Biochemist: The target is the bacterial ribonuclease VapC: MRAYLDSDILIWHLRGEIRALDFIRSLQDSHAYALWIGALQRAEIIFFMRPSEEADTLLFLSEFKTAPVDQVIVDEAGSLYRRWRPSHGIDINDAILAATVMRTGGTLFTLNSKHYPMPGIVVKKAW

The starting design is an 84-residue minibinder: QRHWFVVESVTHMFKNKLKNMRGASAAARRRAASLLKKMIKIEKKVKKVEDDSDDDDEEAARRVEALLKEFRSLAREFREAQRQ

Structure prediction before any mutation:
Amino acid sequence: MRAYLDSDILIWHLRGEIRALDFIRSLQDSHAYALWIGALQRAEIIFFMRPSEEADTLLFLSEFKTAPVDQVIVDEAGSLYRRWRPSHGIDINDAILAATVMRTGGTLFTLNSKHYPMPGIVVKKAW
Amino acid sequence: QRHWFVVESVTHMFKNKLKNMRGASAAARRRAASLLKKMIKIEKKVKKVEDDSDDDDEEAARRVEALLKEFRSLAREFREAQRQ
């Protein structure tokens, strides 16, 4: 089964947060999940990493599969964004990740589960 | 900040990769296990260097950089063995 990790979990891990390390270890020790990241969540990390962080960041991310974003996912995400932004303040990256998970199946793990009110995806708070 | 966090996480991921190689040849499993042992030794060295040093210790930083280069090379070799 796919575990999609939102960028917030990964950013906390790269910043040395022990709760993020423990969470990722628990997913691996369950043997229930393959580790995945959305393309835009990967971008959130890659765009803003410092040069001194690049080697570590790429080493860590190399253990995740990255889900591509195509036109179908974008169009579905647009519908989710228009529906859920007024009530829940989701952003474009949230919507594309939600559409990705809906399309592929799996579980989305995040610190901000309130940004994923959509029926049809399994969302769990990481801690 | 601490390079050890990344190295520890990746090492743990590779321990799980080795457990999942039950269908691989005995030779491939032995090679992967040997590489993982080396990766674990590097992880421990990184932790010790970082635990014993200040943020502005340039010699410690150079030592950690060298350890990370070796660690990345071992990880590549492990992935190659995993495909065999």
């Amino acid at each position: 089964m796919r575990a999609y990790l939102d960028s917030d979990i990964l950013i906390w891990h790269l910043r040395g947060e022990i709760r993020a390390l423990d969470f990722i270890r628990s997913l691996q020790d369950s043997h229930a999940y393959a580790l995945w990241i959305g393309a835009l969540q990967r971008a959130e990390i890659i765009f803003f990493m410092r040069p001194s962080e690049e080697a570590d960041t790429l080493l860590f991310l190399s253990e995740f599969k990255t889900a591509p974003v195509d036109q179908v996912i974008v169009d579905e995400a647009g519908s989710l964004y228009r529906r859920w932004r007024p009530s829940h303040g989701i952003d474009i990256n949230d919507a594309i990740l939600a559409a990705t998970v809906m399309r592929t199946g799996g579980t989305l793990f995040t610190l901000n589960s309130k940004h994923y009110p959509m029926p049809g995806i399994v969302v769990k708070k990481a801690w | 900040q601490r390079h050890w966090f990344v190295v520890e996480s990746v090492t743990h991921m590779f321990k799980n990769k080795l457990k999942n190689m039950r269908g691989a040849s005995a030779a491939a499993r032995r090679r992967a296990a040997s590489l993982l042992k080396k990766m674990i030794k590097i992880e421990k060295k990184v932790k010790k260097v970082e635990d014993d040093s200040d943020d502005d210790d340039e010699e410690a930083a150079r030592r950690v950089e060298a350890l990370l280069k070796e660690f990345r090379s071992l990880a590549r070799e492990f992935r190659e063995a995993q495909r065999q």

Where do they meet?

Structural biologist: All structures and binding outcomes here are computed predictions, with no measurement behind them. The site is mostly helical. It combines the target's hydrophobic I18, L21, L35, L59 and F60 with its polar H13 and Q28, basic R25, and acidic D29, D56 and E63. The binder lays its first helix across this surface, with further contacts from its N-terminal loop and third helix.

Biochemist: In the binder's first helix, K17 forms a salt bridge with target E63. What does K17S do?

Structural biologist: It is predicted to be deleterious. The variant has no reliably modelled binding position, so I can't describe its contacts. Serine is short and uncharged, which makes loss of the salt bridge a plausible cause. The starting design remains the current lead.

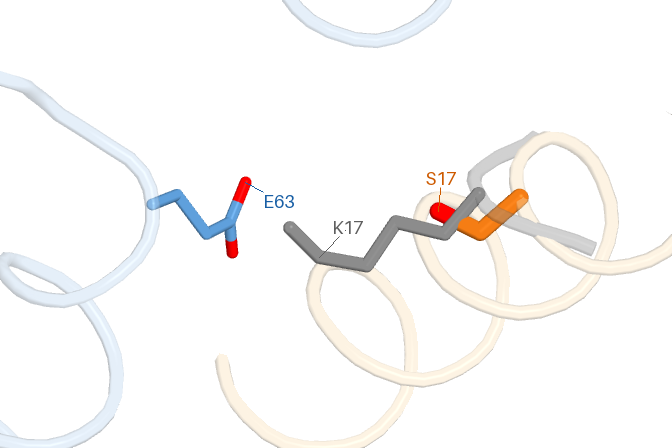
K17S beside target E63, with the old side chain in gray, the new one in orange and the target in blue. Each close-up shows one of several predicted models, with close polar atoms joined by dashes; some don't hold up in repeat predictions, and the text doesn't count them.

Biochemist: Binder S9 hydrogen-bonds to target H13 and rests against target F60. How does S9I fare?

Structural biologist: It ranks about level, so serine stays. Isoleucine gives up the hydrogen bond but touches target H13, L21, I24, R25 and F60, while binder N16 gains a hydrogen bond to target Q28. Broader packing may compensate for the missing polar interaction.

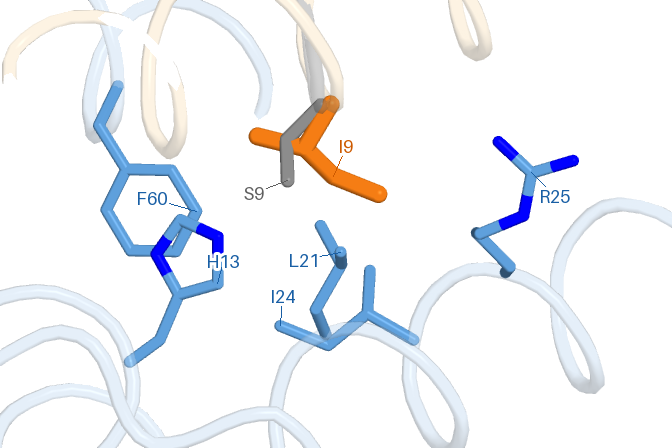
S9I among target H13, L21, I24, R25 and F60.

Biochemist: Over in the third helix, binder L68 only grazes target D56. What about L68F?

Structural biologist: The modelled interface improves, and this variant becomes the current lead. Phenylalanine lies against target A55, D56 and L59, and binder R72 shifts from target L59 to A55. The larger ring probably spans a gap that leucine leaves open.

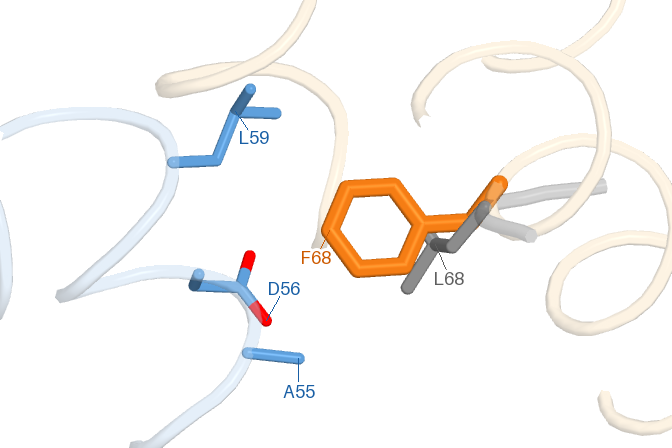
L68F with target A55, D56 and L59.

Biochemist: Binder F5, early in the first helix, covers target G16, E17, I18 and L21. What happens with F5N?

Structural biologist: The edit is predicted to be neutral and isn't kept. Asparagine makes hydrogen bonds to the backbone of target H13 and E17 and still touches target G16 and L21, but binder V6 and S9 lose some packing. An amide suits exposed backbone, so the new bonds may offset the lost surface contact.

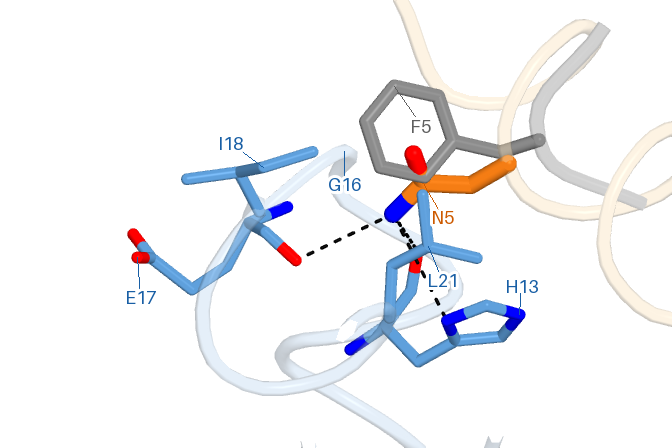
F5N with target H13, G16, E17, I18 and L21.

Biochemist: Binder H12 leans on target R25 and Q28 and hydrogen-bonds to target D29, while binder F71 touches target L59. How do H12F and F71Y do together?

Structural biologist: Predicted binding is weaker, so both are dropped. Binder F12 contacts target R25 and D29 without the hydrogen bond, binder Y71 still meets target L59, and several other contacts shift. Replacing a polar partner of an aspartate with a nonpolar ring could be the cost, but the two edits aren't separated.

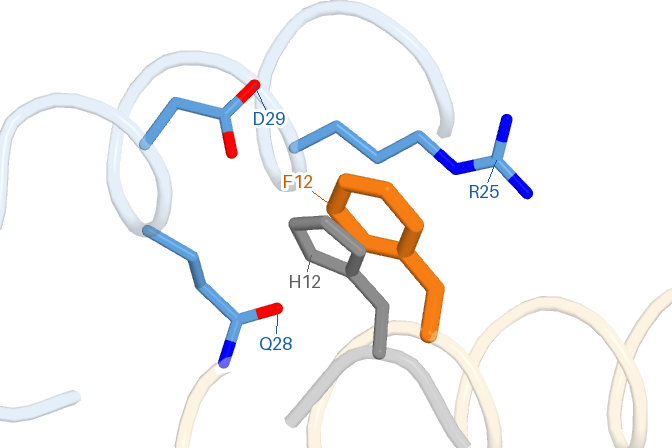
H12F with target R25, Q28 and D29.

Biochemist: Midway along the first helix, binder M13 sits against target Q28, L35 and E63. And M13I?

Structural biologist: That variant ranks higher and takes over as the current lead. Isoleucine keeps the same partners. Elsewhere, binder F5, N16 and R72 gain packing against target H13, Q28 and L59, respectively, while binder S9 loses target F60. A less flexible, branched side chain may seat the helix better, though the contacts don't establish that.

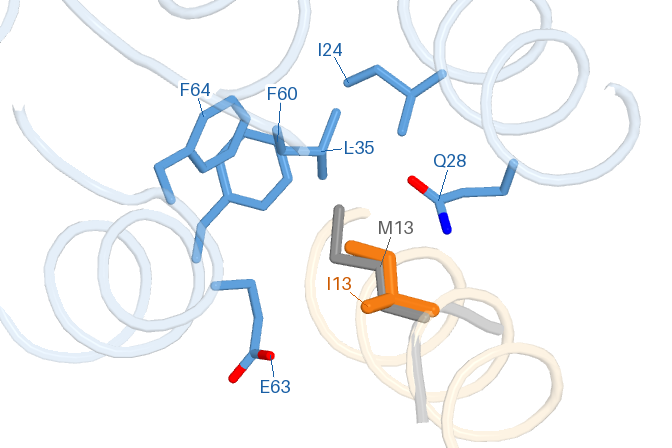
M13I among target I24, Q28, L35, F60, E63 and F64.

Biochemist: At the binder's N-terminus, Q1 rests on target D56. What comes of Q1R?

Structural biologist: It is predicted to bind worse, and glutamine stays. Arginine finds no lasting contact, despite the acidic surface nearby. Binder F5 loses target H13 and binder R72 loses target A55, although binder V10 gains target E63. Complementary charge may not be enough to hold a long side chain on a loose chain end.

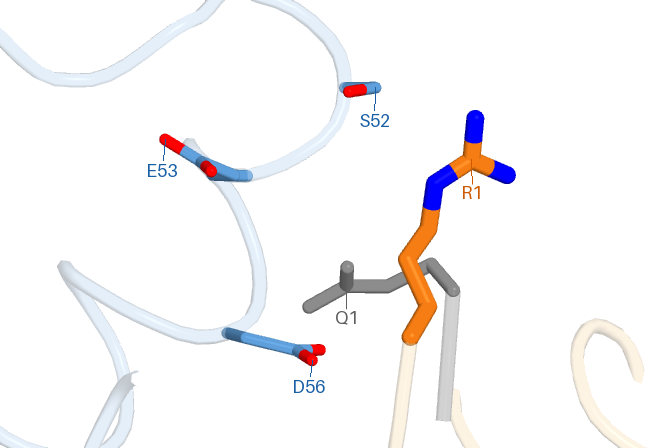
Q1R with target S52, E53 and D56.

Biochemist: Binder E8 touches target L21 and forms a salt bridge with target R25, whereas binder K19 has no consistent partner. What is the result of E8D with K19E?

Structural biologist: The modelled interface deteriorates sharply, and neither edit is kept. Aspartate preserves the salt bridge, though not the packing against target R25, and binder E19 just brushes target H31. Those changes hardly explain so large a drop. Reversing a positive charge near a largely acidic site may contribute, but neither edit can be blamed alone.

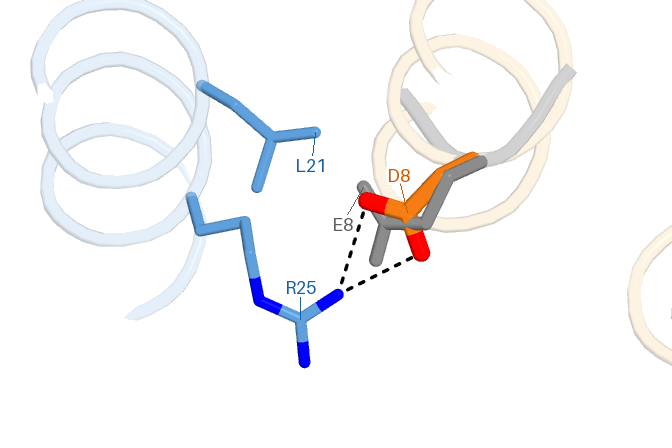
E8D with target L21 and R25.

Biochemist: In the binder's opening loop, H3 lies against target D56 and hydrogen-bonds to it. How does H3V compare?

Structural biologist: It ranks lower, leaving the current lead unchanged. Valine scarcely reaches target D56, and binder R72 loses its contacts with target A55 and L59. The aspartate probably favors a hydrogen-bond donor here, which valine's side chain cannot supply.

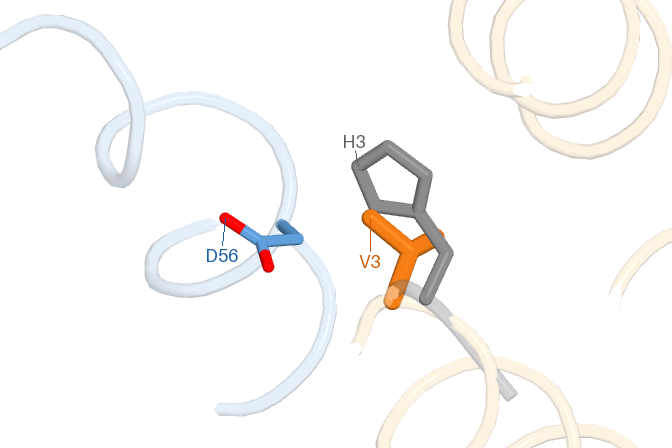
H3V beside target D56.

Biochemist: Binder R72, in the third helix, lies along target A55 and L59. Does R72Q matter?

Structural biologist: Predicted binding is about the same, and arginine is retained. Glutamine only skims those two residues, and the binder's first helix sheds a little packing. That suggests neither this arginine's charge nor its contacts contribute much.

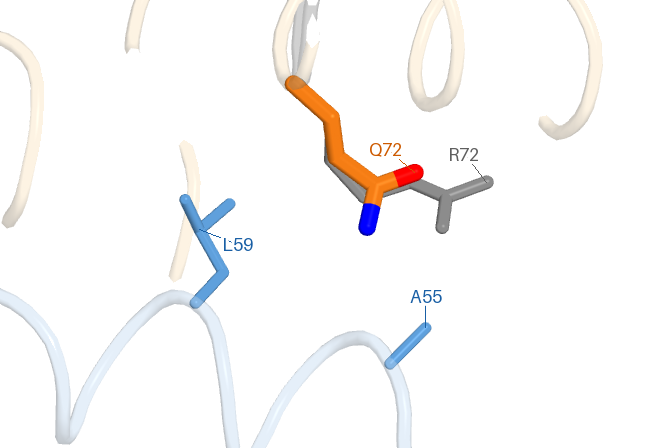
R72Q with target A55 and L59.

Biochemist: With binder Q1 against target D56 and binder F71 against target L59, what do Q1F and F71W do as a pair?

Structural biologist: The pair is predicted to be deleterious and is set aside. Binder F1 reaches target E53 and D56, and binder W71 stays on target L59. Among other shifts, binder V10 moves from target L59 to F60 and E63. The added bulk may disturb the fit, or a nonpolar ring may suit the acidic patch poorly. Either edit could be responsible.

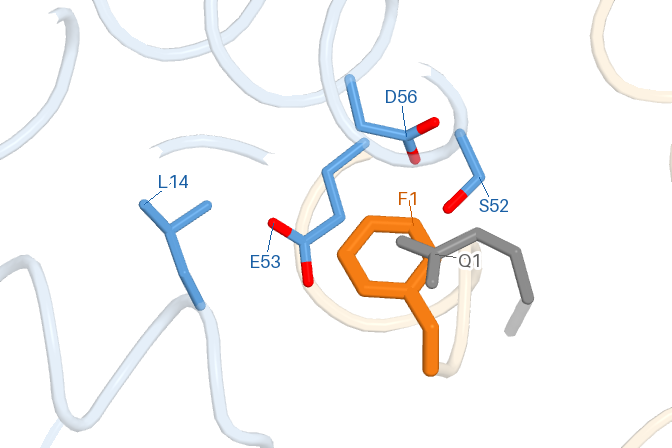
Q1F with target L14, S52, E53 and D56.

Biochemist: Binder F14 touches target E63. Binder N16 contacts target Q28 and H31, with a hydrogen bond to that glutamine's backbone. What about F14L plus N16H?

Structural biologist: Predicted binding is stronger, and both edits join the current lead. Leucine still meets target E63. Histidine keeps the backbone hydrogen bond and adds one to target D29, while binder K17 gains one to the backbone of target E63. Binder S9 and V10 also gain packing. The richer polar network is a plausible reason, though I can't divide the credit between the edits.

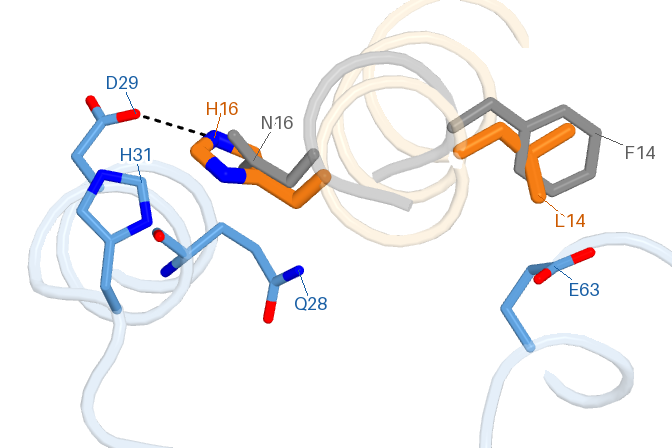
N16H and F14L with target Q28, D29, H31 and E63.

Biochemist: Binder V64 is in the third helix and makes no persistent contact with the target. How does V64S turn out?

Structural biologist: It is predicted to be beneficial and is carried forward. Serine has no stable target contact either, and nothing else changes at the interface, so the contacts don't explain the gain.

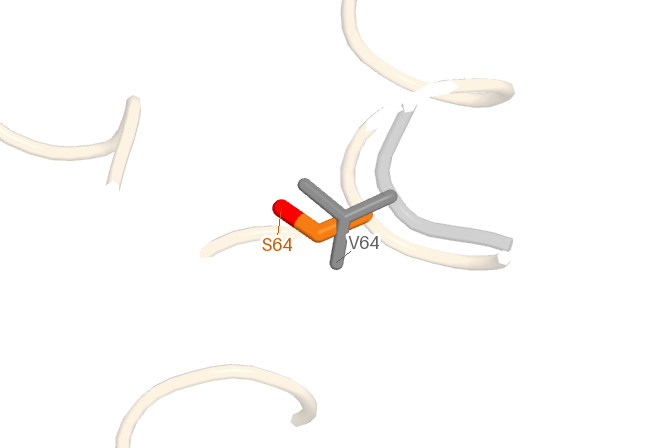
V64S, with no target residue near enough to be shown.

Biochemist: In the current lead, binder E8 lies against target R25 and forms a salt bridge with it. What does E8F do?

Structural biologist: The ranking hardly moves, so glutamate stays. Phenylalanine loses the salt bridge but rests on target L21 and R25. Nonpolar contact with the leucine and the arginine's long side chain seems able to stand in for the charge pair.

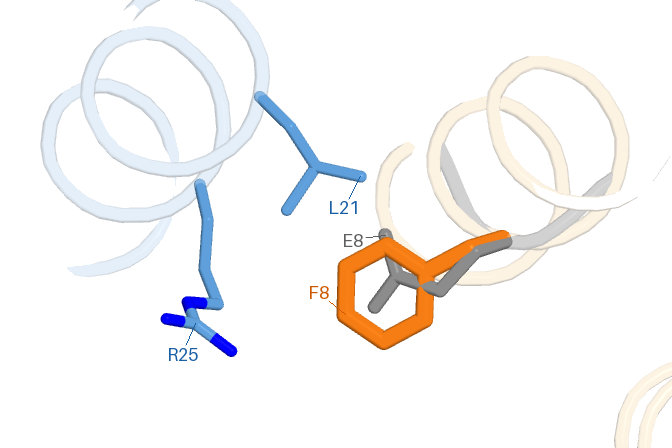
E8F with target L21 and R25.

Biochemist: Binder F68 covers target A55, D56 and L59. What happens when F68L restores the original residue?

Structural biologist: The variant is predicted to bind worse, so phenylalanine remains. Leucine makes only glancing contact with those residues, and binder Q1 loses its packing against target D56, although binder R72 picks up target L59. This agrees with the earlier L68F result and supports the idea that the ring's reach matters.

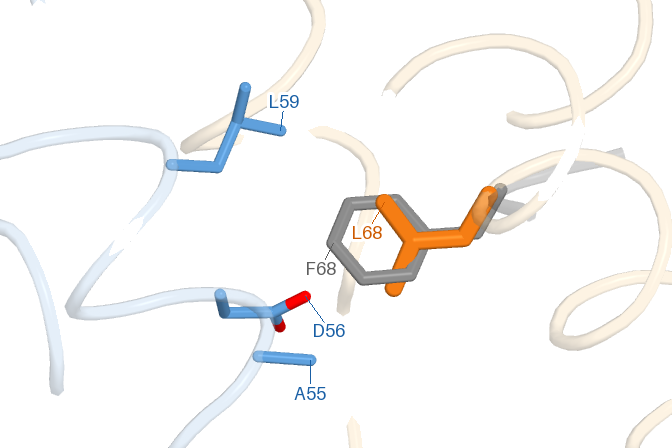
F68L with target A55, D56 and L59.

Biochemist: Binder R2, in the opening loop, just brushes target D56. And R2K?

Structural biologist: That edit is predicted to be neutral and isn't adopted. Lysine touches target D56 just as lightly, and binder E8 gains contact with target L21. Exchanging one positive side chain for another at the fringe probably changes little.

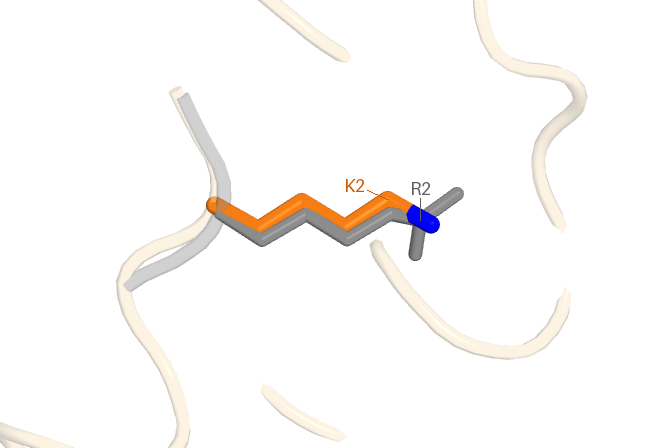
R2K, with no target residue close enough to appear.

Biochemist: Which design comes out best overall?

Structural biologist: The one carrying M13I, F14L, N16H, V64S and L68F. It ranks far higher than the start, and its interface is predicted with confidence. Its sequence is: QRHWFVVESVTHILKHKLKNMRGASAAARRRAASLLKKMIKIEKKVKKVEDDSDDDDEEAARRSEALFKEFRSLAREFREAQRQ

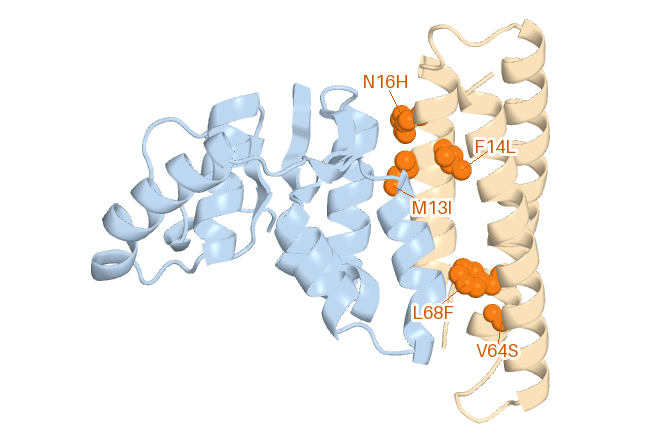
The whole final complex, with the target in pale blue, the binder in pale orange and the side chains changed from the start as orange spheres.

Biochemist: So what does this target want from a binder?

Structural biologist: The predictions favor a helix with a hydrophobic center and polar partners for the acidic residues around it. Binder V6, V10 and F71 gather around target L59. At binder position 13, isoleucine is preferred to methionine against target L35, and at position 68, phenylalanine reaches target A55, D56 and L59 better than leucine.

Around that center, they favor hydrogen-bonding side chains at binder positions 1 and 3 for target D56, and lysine at 17 for target E63. Histidines at binder 12 and 16 serve target D29, with leucine at 14 nearby, though the evidence for those three comes only from paired edits. Binder positions 5, 8 and 9 can trade polar bonds against packing, and 2 and 72 tolerate the substitutions tried. Serine at binder 64 is favored for no visible reason.

The predictions argue against removing the binder's polar contacts at 3 and 17, putting arginine at 1, or returning to leucine at 68. They also disfavor H12F with F71Y, Q1F with F71W and, most strongly, E8D with K19E.